The target is a cupin from Enterobacteriaceae, and the binder is a 123-residue nanobody. The site consists mostly of loops, mixing acidic and hydrophobic side chains.

Target: MEINSVYRIAAGLEQVWQSRVLGAVGNSAIKVIKMGGEGIAAEAHDDFDELLLVLEGALPLVIDGRRFNLAAGDYCFVPKGAVHHVPAGSFGTLLLVDIRDAPLD

Starting nanobody: QVQLQESGGGLVQAGGSLRLSCAASGQTSILGRMGWFRQAPGKEREFVALIKLKNDKTYYADSVQGRFTISRDNAETTVYLQMNSLKPEDTAVYYCAATDKRYRGMSGYYPYWGQGTQVTVSS

Predicted structure:
């Protein structure tokens, strides 16, 4: 058992929106992401649900055409199949929970 | 790394068809999904279609469902967008984009983009 810092791990990521797996609980994978840049382009789908939790910073998020602004401590679930994207202006550290063994690709 | 090159754009009358191609070169084995996005003047870039390279599963924006078909060559990393029943509102620069299966985050992160090809649909 080791104690680790998600902030140190995120700071070490070379690219924004690159994820690092922190661990797994059952069939769920827990990942950390450094946010930033131009965000994420809209896309029509996923095959699994995602939990997004902002640990630090801000996440502008559009889901099914509805705009949300998440600050540190905010979370939301993105159900599979929901069209979502991240506009420019995100920054900080995002915790992501999705399925354990599934790269989408 | 990976380079994407679109081709097949042009001018077409409403009701017509065009087929766009996107050829990927370089380290194409790292690609997870390839897709098409478009941007009309003064509007945000929007998703059009994608195909998962692992299993050829496809997804479409509501605005093009039933009119556009994304496909790929099984032997090469080339993706096509067949656009039928074109409308003036389909006028845009169309971009090919691809995900990198090594650098996954939230769905929809596309680090690789082509330079775009213009599609103009006259009324």
């Amino acid at each position: 058992m080791e104690i680790n810092s998600v902030y140190r791990i995120a700071a070490g990521l070379e690219q924004v929106w690159q994820s690092r797996v922190l661990g797994a609980v059952g069939n769920s994978a827990i990942k950390v992401i450094k946010m930033g840049g131009e965000g994420i382009a809209a896309e029509a789908h996923d095959d699994f649900d995602e939990l997004l939790l902002v640990l630090e910073g801000a996440l502008p998020l559009v889901i099914d055409g509805r705009r949300f602004n998440l600050a540190a401590g905010d979370y939301c679930f993105v159900p599979k199949g929901a069209v979502h994207h991240v506009p420019a202006g995100s920054f900080g550290t995002l915790l992501l929970v999705d399925i354990r063994d599934a790269p989408l690709d | 790394q990976v380079q994407l090159q679109e081709s097949g754009g042009g001018l077409v009358q409403a009701g017509g068809s065009l087929r766009l191609s996107c050829a990927a070169s370089g380290q194409t084995s790292i690609l997870g999904r390839m897709g098409w996005f478009r941007q009309a003047p003064g509007k945000e870039r929007e998703f059009v279609a994608l195909i998962k390279l692992k299993n050829d599963k496809t997804y479409y924006a509501d605005s093009v469902q039933g009119r556009f078909t994304i496909s790929r060559d099984n032997a090469e990393t080339t993706v096509y967008l067949q656009m039928n029943s074109l409308k003036p509102e389909d006028t845009a620069v169309y971009y090919c984009a691809a995900t990198d299966k090594r650098y996954r985050g939230m769905s929809g992160y596309y680090p690789y983009w082509g330079q775009g090809t213009q599609v103009t649909v006259s009324s």

Numbering runs sequentially along each chain, without an antibody scheme. Every swap is in the nanobody, and each round is compared with the best design so far, called the template. All structures and binding effects are computed, and would need experiments to confirm them.

## Round 1

Problem: In CDR3, S107 hydrogen-bonds to target D46, and G108 makes backbone hydrogen bonds with target A41 and E43. What do S107G and G108E do?

Solution: The pair is a poorer predicted binder, with no reliable pose. Glutamate may crowd the backbone pairing, though either swap could be responsible.

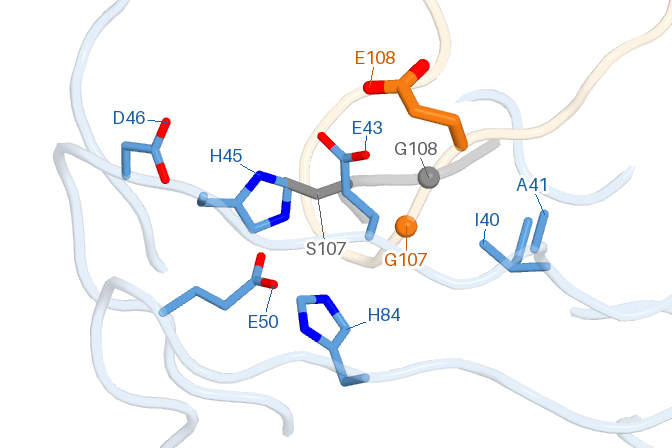
S107G and G108E near target A41, E43 and D46, with old side chains gray, new ones orange and target residues blue. The close-ups each come from a single predicted structure, whose polar contacts are dashed; a bond that most other predictions lack is treated as absent in the text.

## Round 2

Problem: D56 in CDR2 has no steady contact, while M106 in CDR3 rests against target W17, I40 and L52. How do D56G and M106I fare?

Solution: Predicted affinity decreases. The model finds no convincing placement, and the two effects cannot be separated.

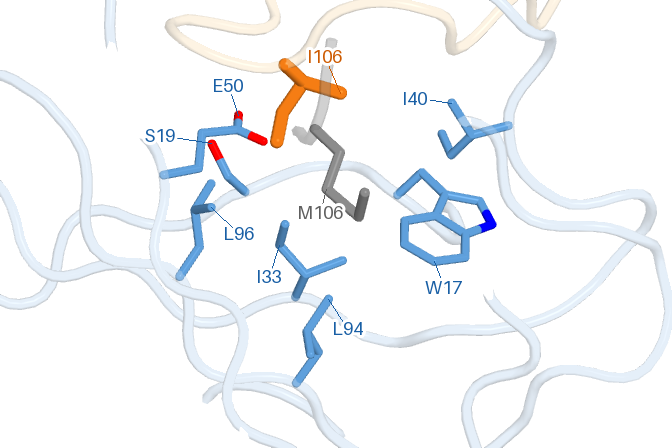
M106I near target W17, I33 and I40.

## Round 3

Problem: M106F puts a ring on that hydrophobic patch, and S107D replaces the serine bonded to target D46. What follows?

Solution: The variant scores below the template and docks uncertainly. Added bulk or added charge could be the cause.

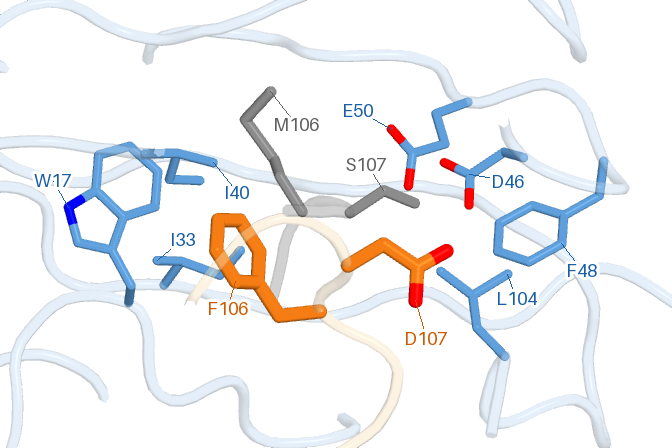
M106F and S107D, overlaid on the template's pose, near target W17, I40 and D46.

## Round 4

Problem: What does S107D do alone, in place of the hydroxyl facing target D46?

Solution: It is expected to hurt, and no dependable pose emerges. Target E43, D46 and E50 probably repel another acid.

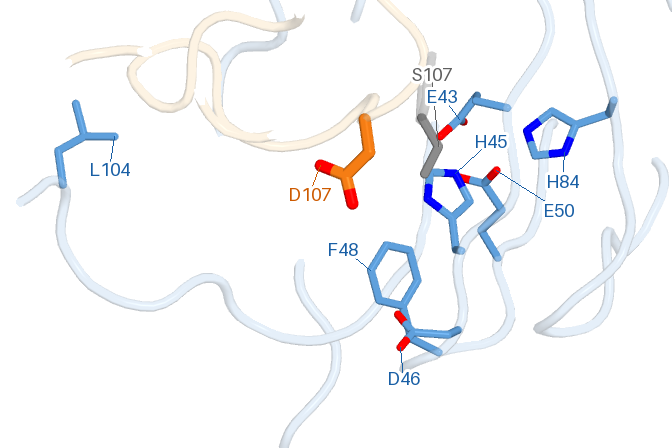
S107D near target E43, D46 and E50.

## Round 5

Problem: Does pairing S107D with M106L, at the methionine touching target W17, I40 and L52, change the picture?

Solution: This too is predicted to diminish binding, leaving the pose unresolved. The aspartate could suffice to explain it, so leucine remains unjudged.

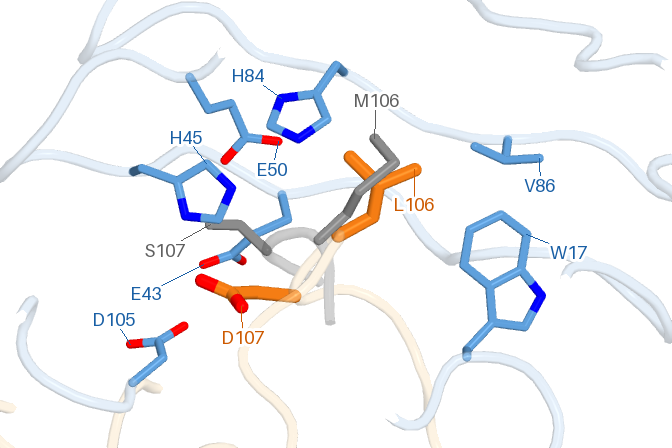
M106L and S107D near target W17, E43 and E50.

## Round 6

Problem: Y103 in CDR3 leans on target Q18, and S107 bonds to target D46. What about Y103N with S107A?

Solution: Predicted affinity falls, and the placement is uncertain. Losing either the ring or the hydroxyl might matter.

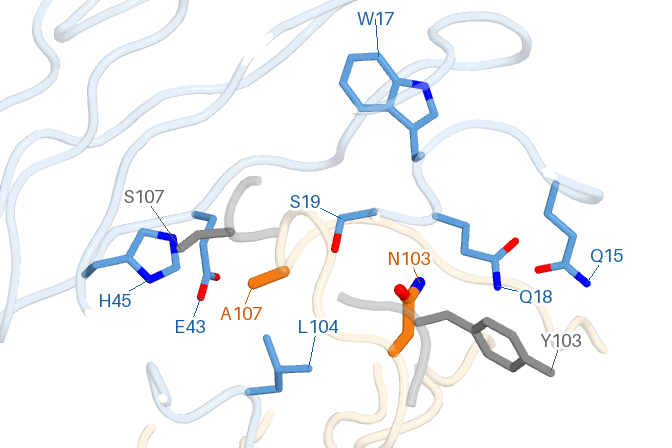
Y103N and S107A near target Q18, E43 and H45.

## Round 7

Problem: G32 in CDR1 only grazes target D105. What happens when G32F joins S107K, at the serine bonded to target D46?

Solution: Predicted binding is about unchanged, so the template stays. F32 finds no steady partner, while K107 lies against target H45 and F48. Y103 gains packing on target Q15 and W17, perhaps offset by lost hydrogen bonds to target S19 and D105.

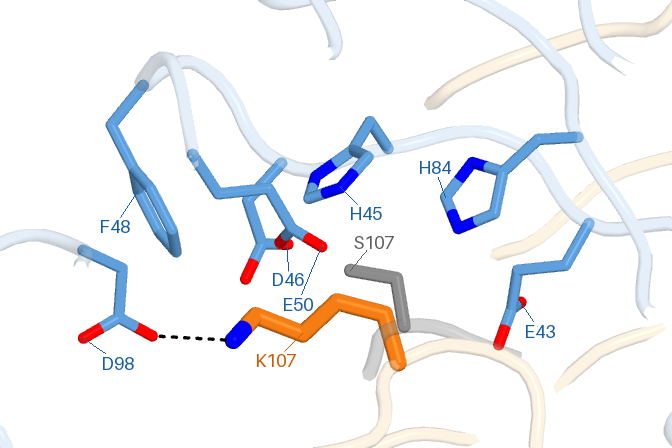
S107K near target H45, D46 and F48.

## Round 8

Problem: How does M106W alone suit the methionine's place against target W17, I40 and L52?

Solution: It scores below the template, without a trustworthy pose. The rigid indole may be too large for this patch.

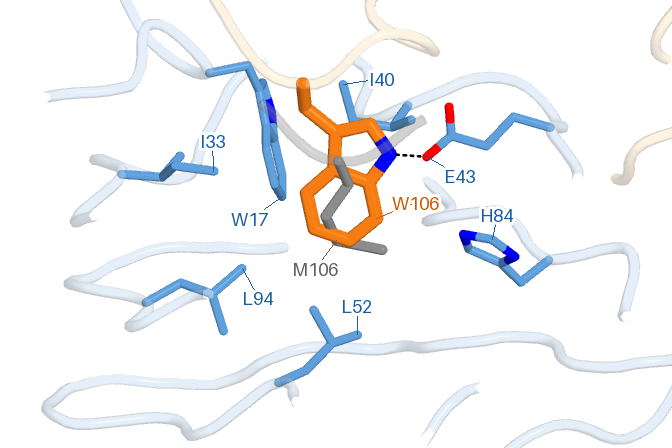
M106W near target W17, I40 and L52.

## Round 9

Problem: R33 in CDR1 forms salt bridges with target E43 and D105, and Y103 touches target Q18. What do R33Y and Y103K bring?

Solution: The result is a poorer predicted binder with no settled pose. Removing the charge between two acids is a plausible cause, though it is not isolated.

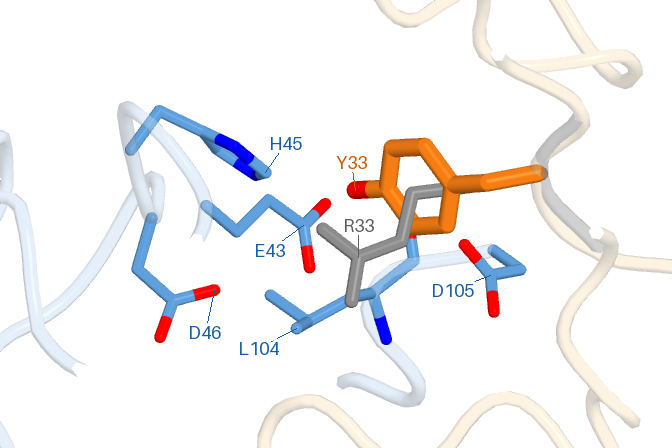
R33Y, overlaid on the template's pose, near target E43 and D105.

## Round 10

Problem: K54 in CDR2 brushes target D105, and S107 bonds to target D46. How does K54R with S107K compare?

Solution: Predicted affinity increases, and both swaps enter the template. In a shifted pose, R54 bonds to the backbone of target L104 and lies against D105. K107 touches target H45 and makes a backbone hydrogen bond with E43. Positive side chains likely suit these acidic surroundings, but neither swap earns sole credit.

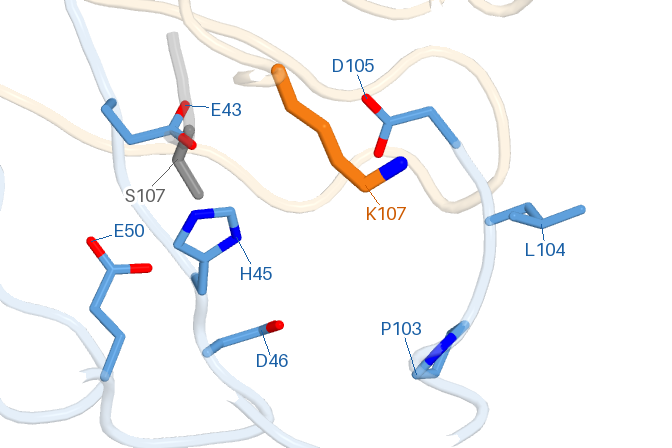
S107K near target E43, H45 and E50.

## Round 11

Problem: M106 now pairs backbones with target W17 and contacts W17, I33, I40 and E43. What does M106I do alone?

Solution: It scores level with the template and is not kept. The pose moves, I106 touches target W17 and Q18, and K107 takes over the backbone pairing. The loop seems able to rearrange around isoleucine in this setting.

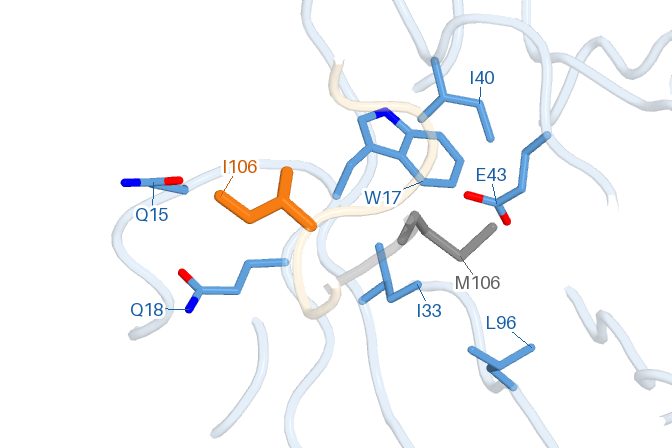
M106I near target W17, Q18 and I40.

## Round 12

Problem: R54 engages target L104 and D105, while Y109 in CDR3 rests on target I40. What comes of R54L and Y109Q?

Solution: Predicted affinity drops sharply, and no credible pose remains. Lost hydrogen bonding at 54 or lost aromatic packing at 109 could be to blame.

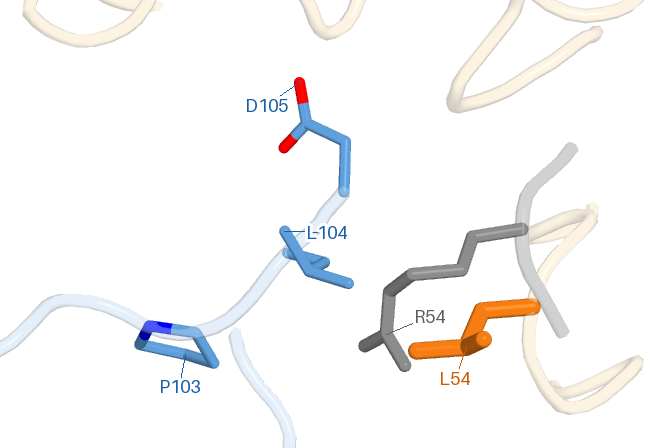
R54L near target P103, L104 and D105.

## Round 13

Problem: Y103 bonds to the backbone of target V16 and Q18 and lies against W17 and Q18. What if Y103F accompanies R54Y, at the arginine beside target L104 and D105?

Solution: Predicted binding holds steady, and the template stands. F103 keeps the packing, and Y54 lies against target L104 and D105. Neither the hydroxyl at 103 nor the charge at 54 appears essential here.

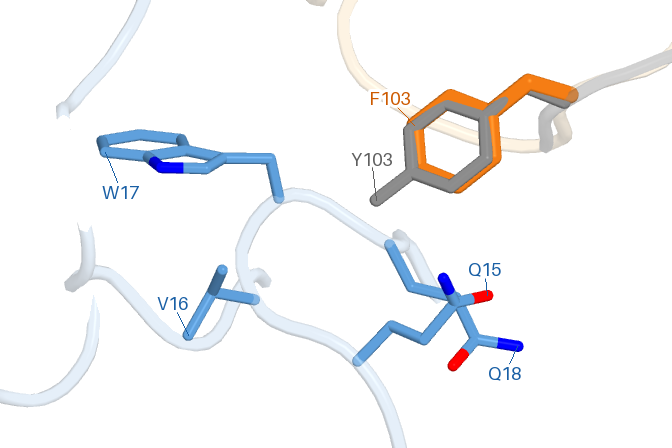
Y103F near target V16, W17 and Q18.

## Round 14

Problem: R33 bridges target E43 and D105 and bonds to the A44 backbone, while K52 in CDR2 pairs with target D46. What do R33K and K52S do?

Solution: Together they are predicted to boost binding greatly, and both are kept. K33 preserves those interactions and adds a bond to the backbone of target D105. S52 also hydrogen-bonds to that aspartate, and R54 gains a salt bridge with target D47. Smaller side chains may let CDR1 and CDR2 settle closer.

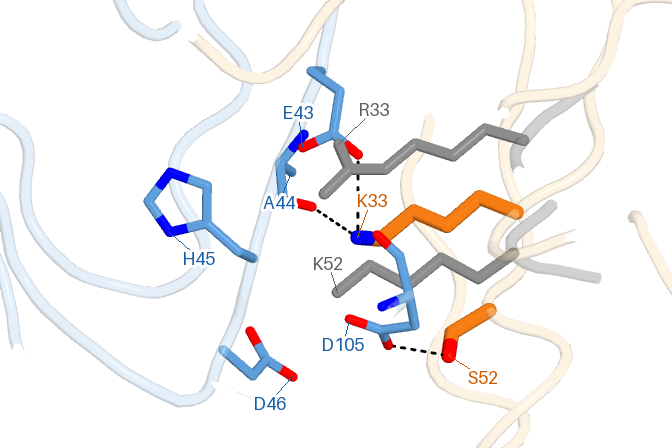
R33K and K52S near target E43, D46 and D105.

## Round 15

Problem: Y59 in CDR2 contacts target A44, D46 and G81, hydrogen-bonding to D46. Y110 in CDR3 covers target A41 and bonds to the A42 backbone. How do Y59F and Y110N fare?

Solution: The variant scores far below the template and cannot be placed reliably. Both positions lose a phenolic hydroxyl, and 110 also loses its ring, so the cause is ambiguous.

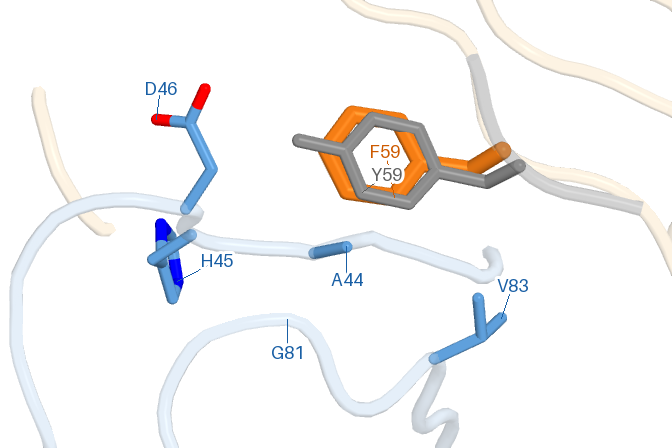
Y59F near target A44, D46 and G81.

## Round 16

Problem: K33 pairs with target E43 and D105 and bonds to the backbone of A44 and D105. What does K33L do?

Solution: It is expected to hurt badly. L33 merely touches target E43, and K57 loses its salt bridge with target D46. Leucine cannot bond to the acids or carbonyls, which likely explains the drop.

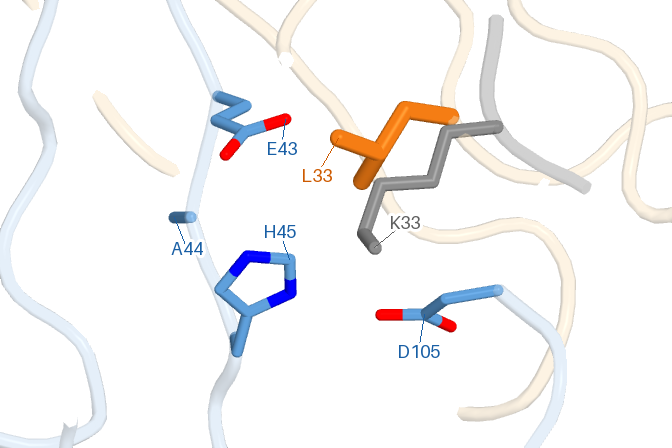
K33L near target E43, A44 and D105.

## Round 17

Problem: Y103 has no steady target contact in the current template. Does Y103L matter?

Solution: It gives a better predicted binder and becomes the template. L103 also lacks a steady partner, but K101 gains packing on target D105, and R104 and G105 gain backbone bonds with target Q18 and S19. K33 loses its bridge to target E43. The benefit may come indirectly through loop shape.

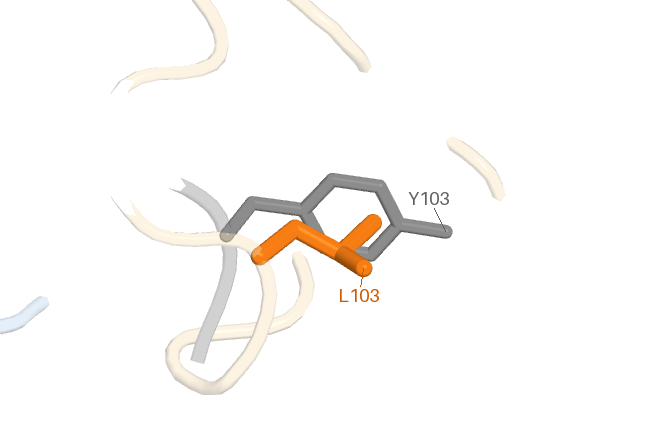
Y103L, with no target residue close enough to draw.

## Round 18

Problem: Y59 lies against target A44, D46 and G81, and K101 in CDR3 against target L104 and D105. What about Y59F with K101R?

Solution: Predicted affinity is essentially unchanged, and neither swap is adopted. Both new residues keep the same contacts, suggesting that the hydroxyl at 59 is dispensable.

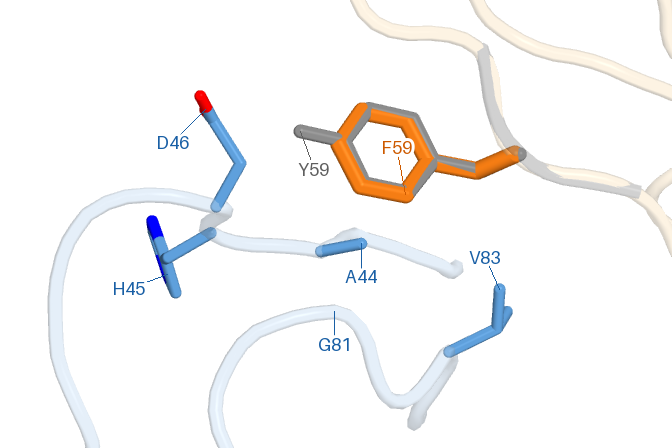
Y59F beside target A44, D46 and G81.

## Round 19

Problem: What happens when Y59F, on that same patch, comes with Y110S, at the tyrosine contacting target A41 and A42?

Solution: This is a much poorer predicted binder, lacking a clear pose. Since Y59F is tolerated in round 18, losing the tyrosine at 110 is the likelier cause.

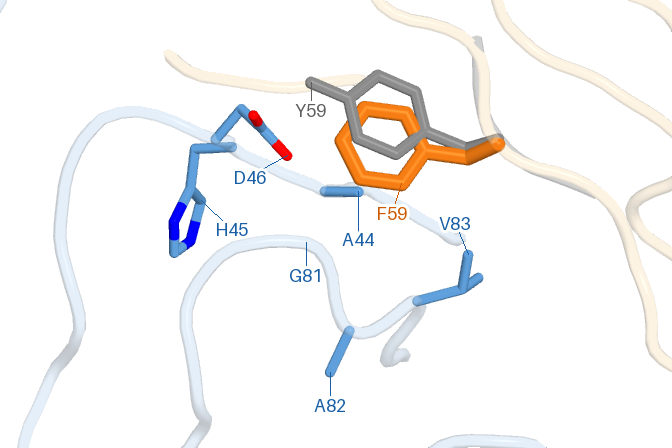
Y59F, overlaid on the template's pose, near target A44, D46 and G81.

## What the target wants

The best design is the round 17 template, carrying R33K, K52S, K54R, Y103L and S107K. It is a far better predicted binder than the start, with a confidently modelled interface.

Final nanobody: QVQLQESGGGLVQAGGSLRLSCAASGQTSILGKMGWFRQAPGKEREFVALISLRNDKTYYADSVQGRFTISRDNAETTVYLQMNSLKPEDTAVYYCAATDKRLRGMKGYYPYWGQGTQVTVSS

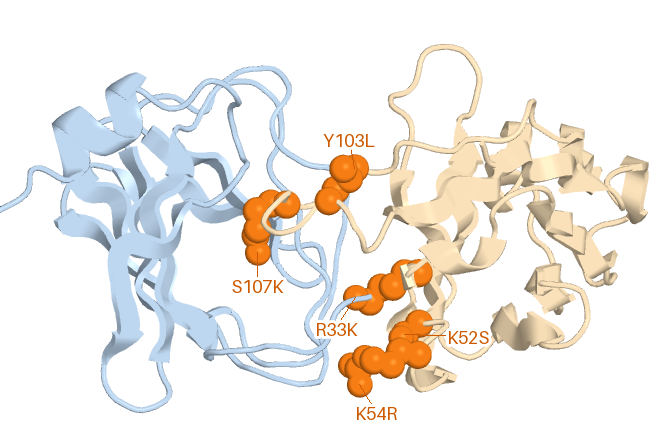
The final complex, with the target pale blue, the nanobody pale orange and changed side chains as orange spheres.

The predictions favor positive side chains facing the target's acids. Nanobody K33 pairs with target D105, R54 with D47 and D105, and K57 with D46. K107 reaches target E43 and E50 while lying against W17, I33 and I40. A small polar residue at nanobody 52 supplies another bond to target D105.

They also favor a CDR3 whose backbone meets the target's, through G105, K107 and G108, with leucine at 103. Aromatic side chains suit nanobody 59, against target A44 and G81, and 110, against target A41.

The computed results argue against leucine at nanobody 33, aspartate at 107, tryptophan at 106 and, from paired swaps only, small polar replacements for Y110.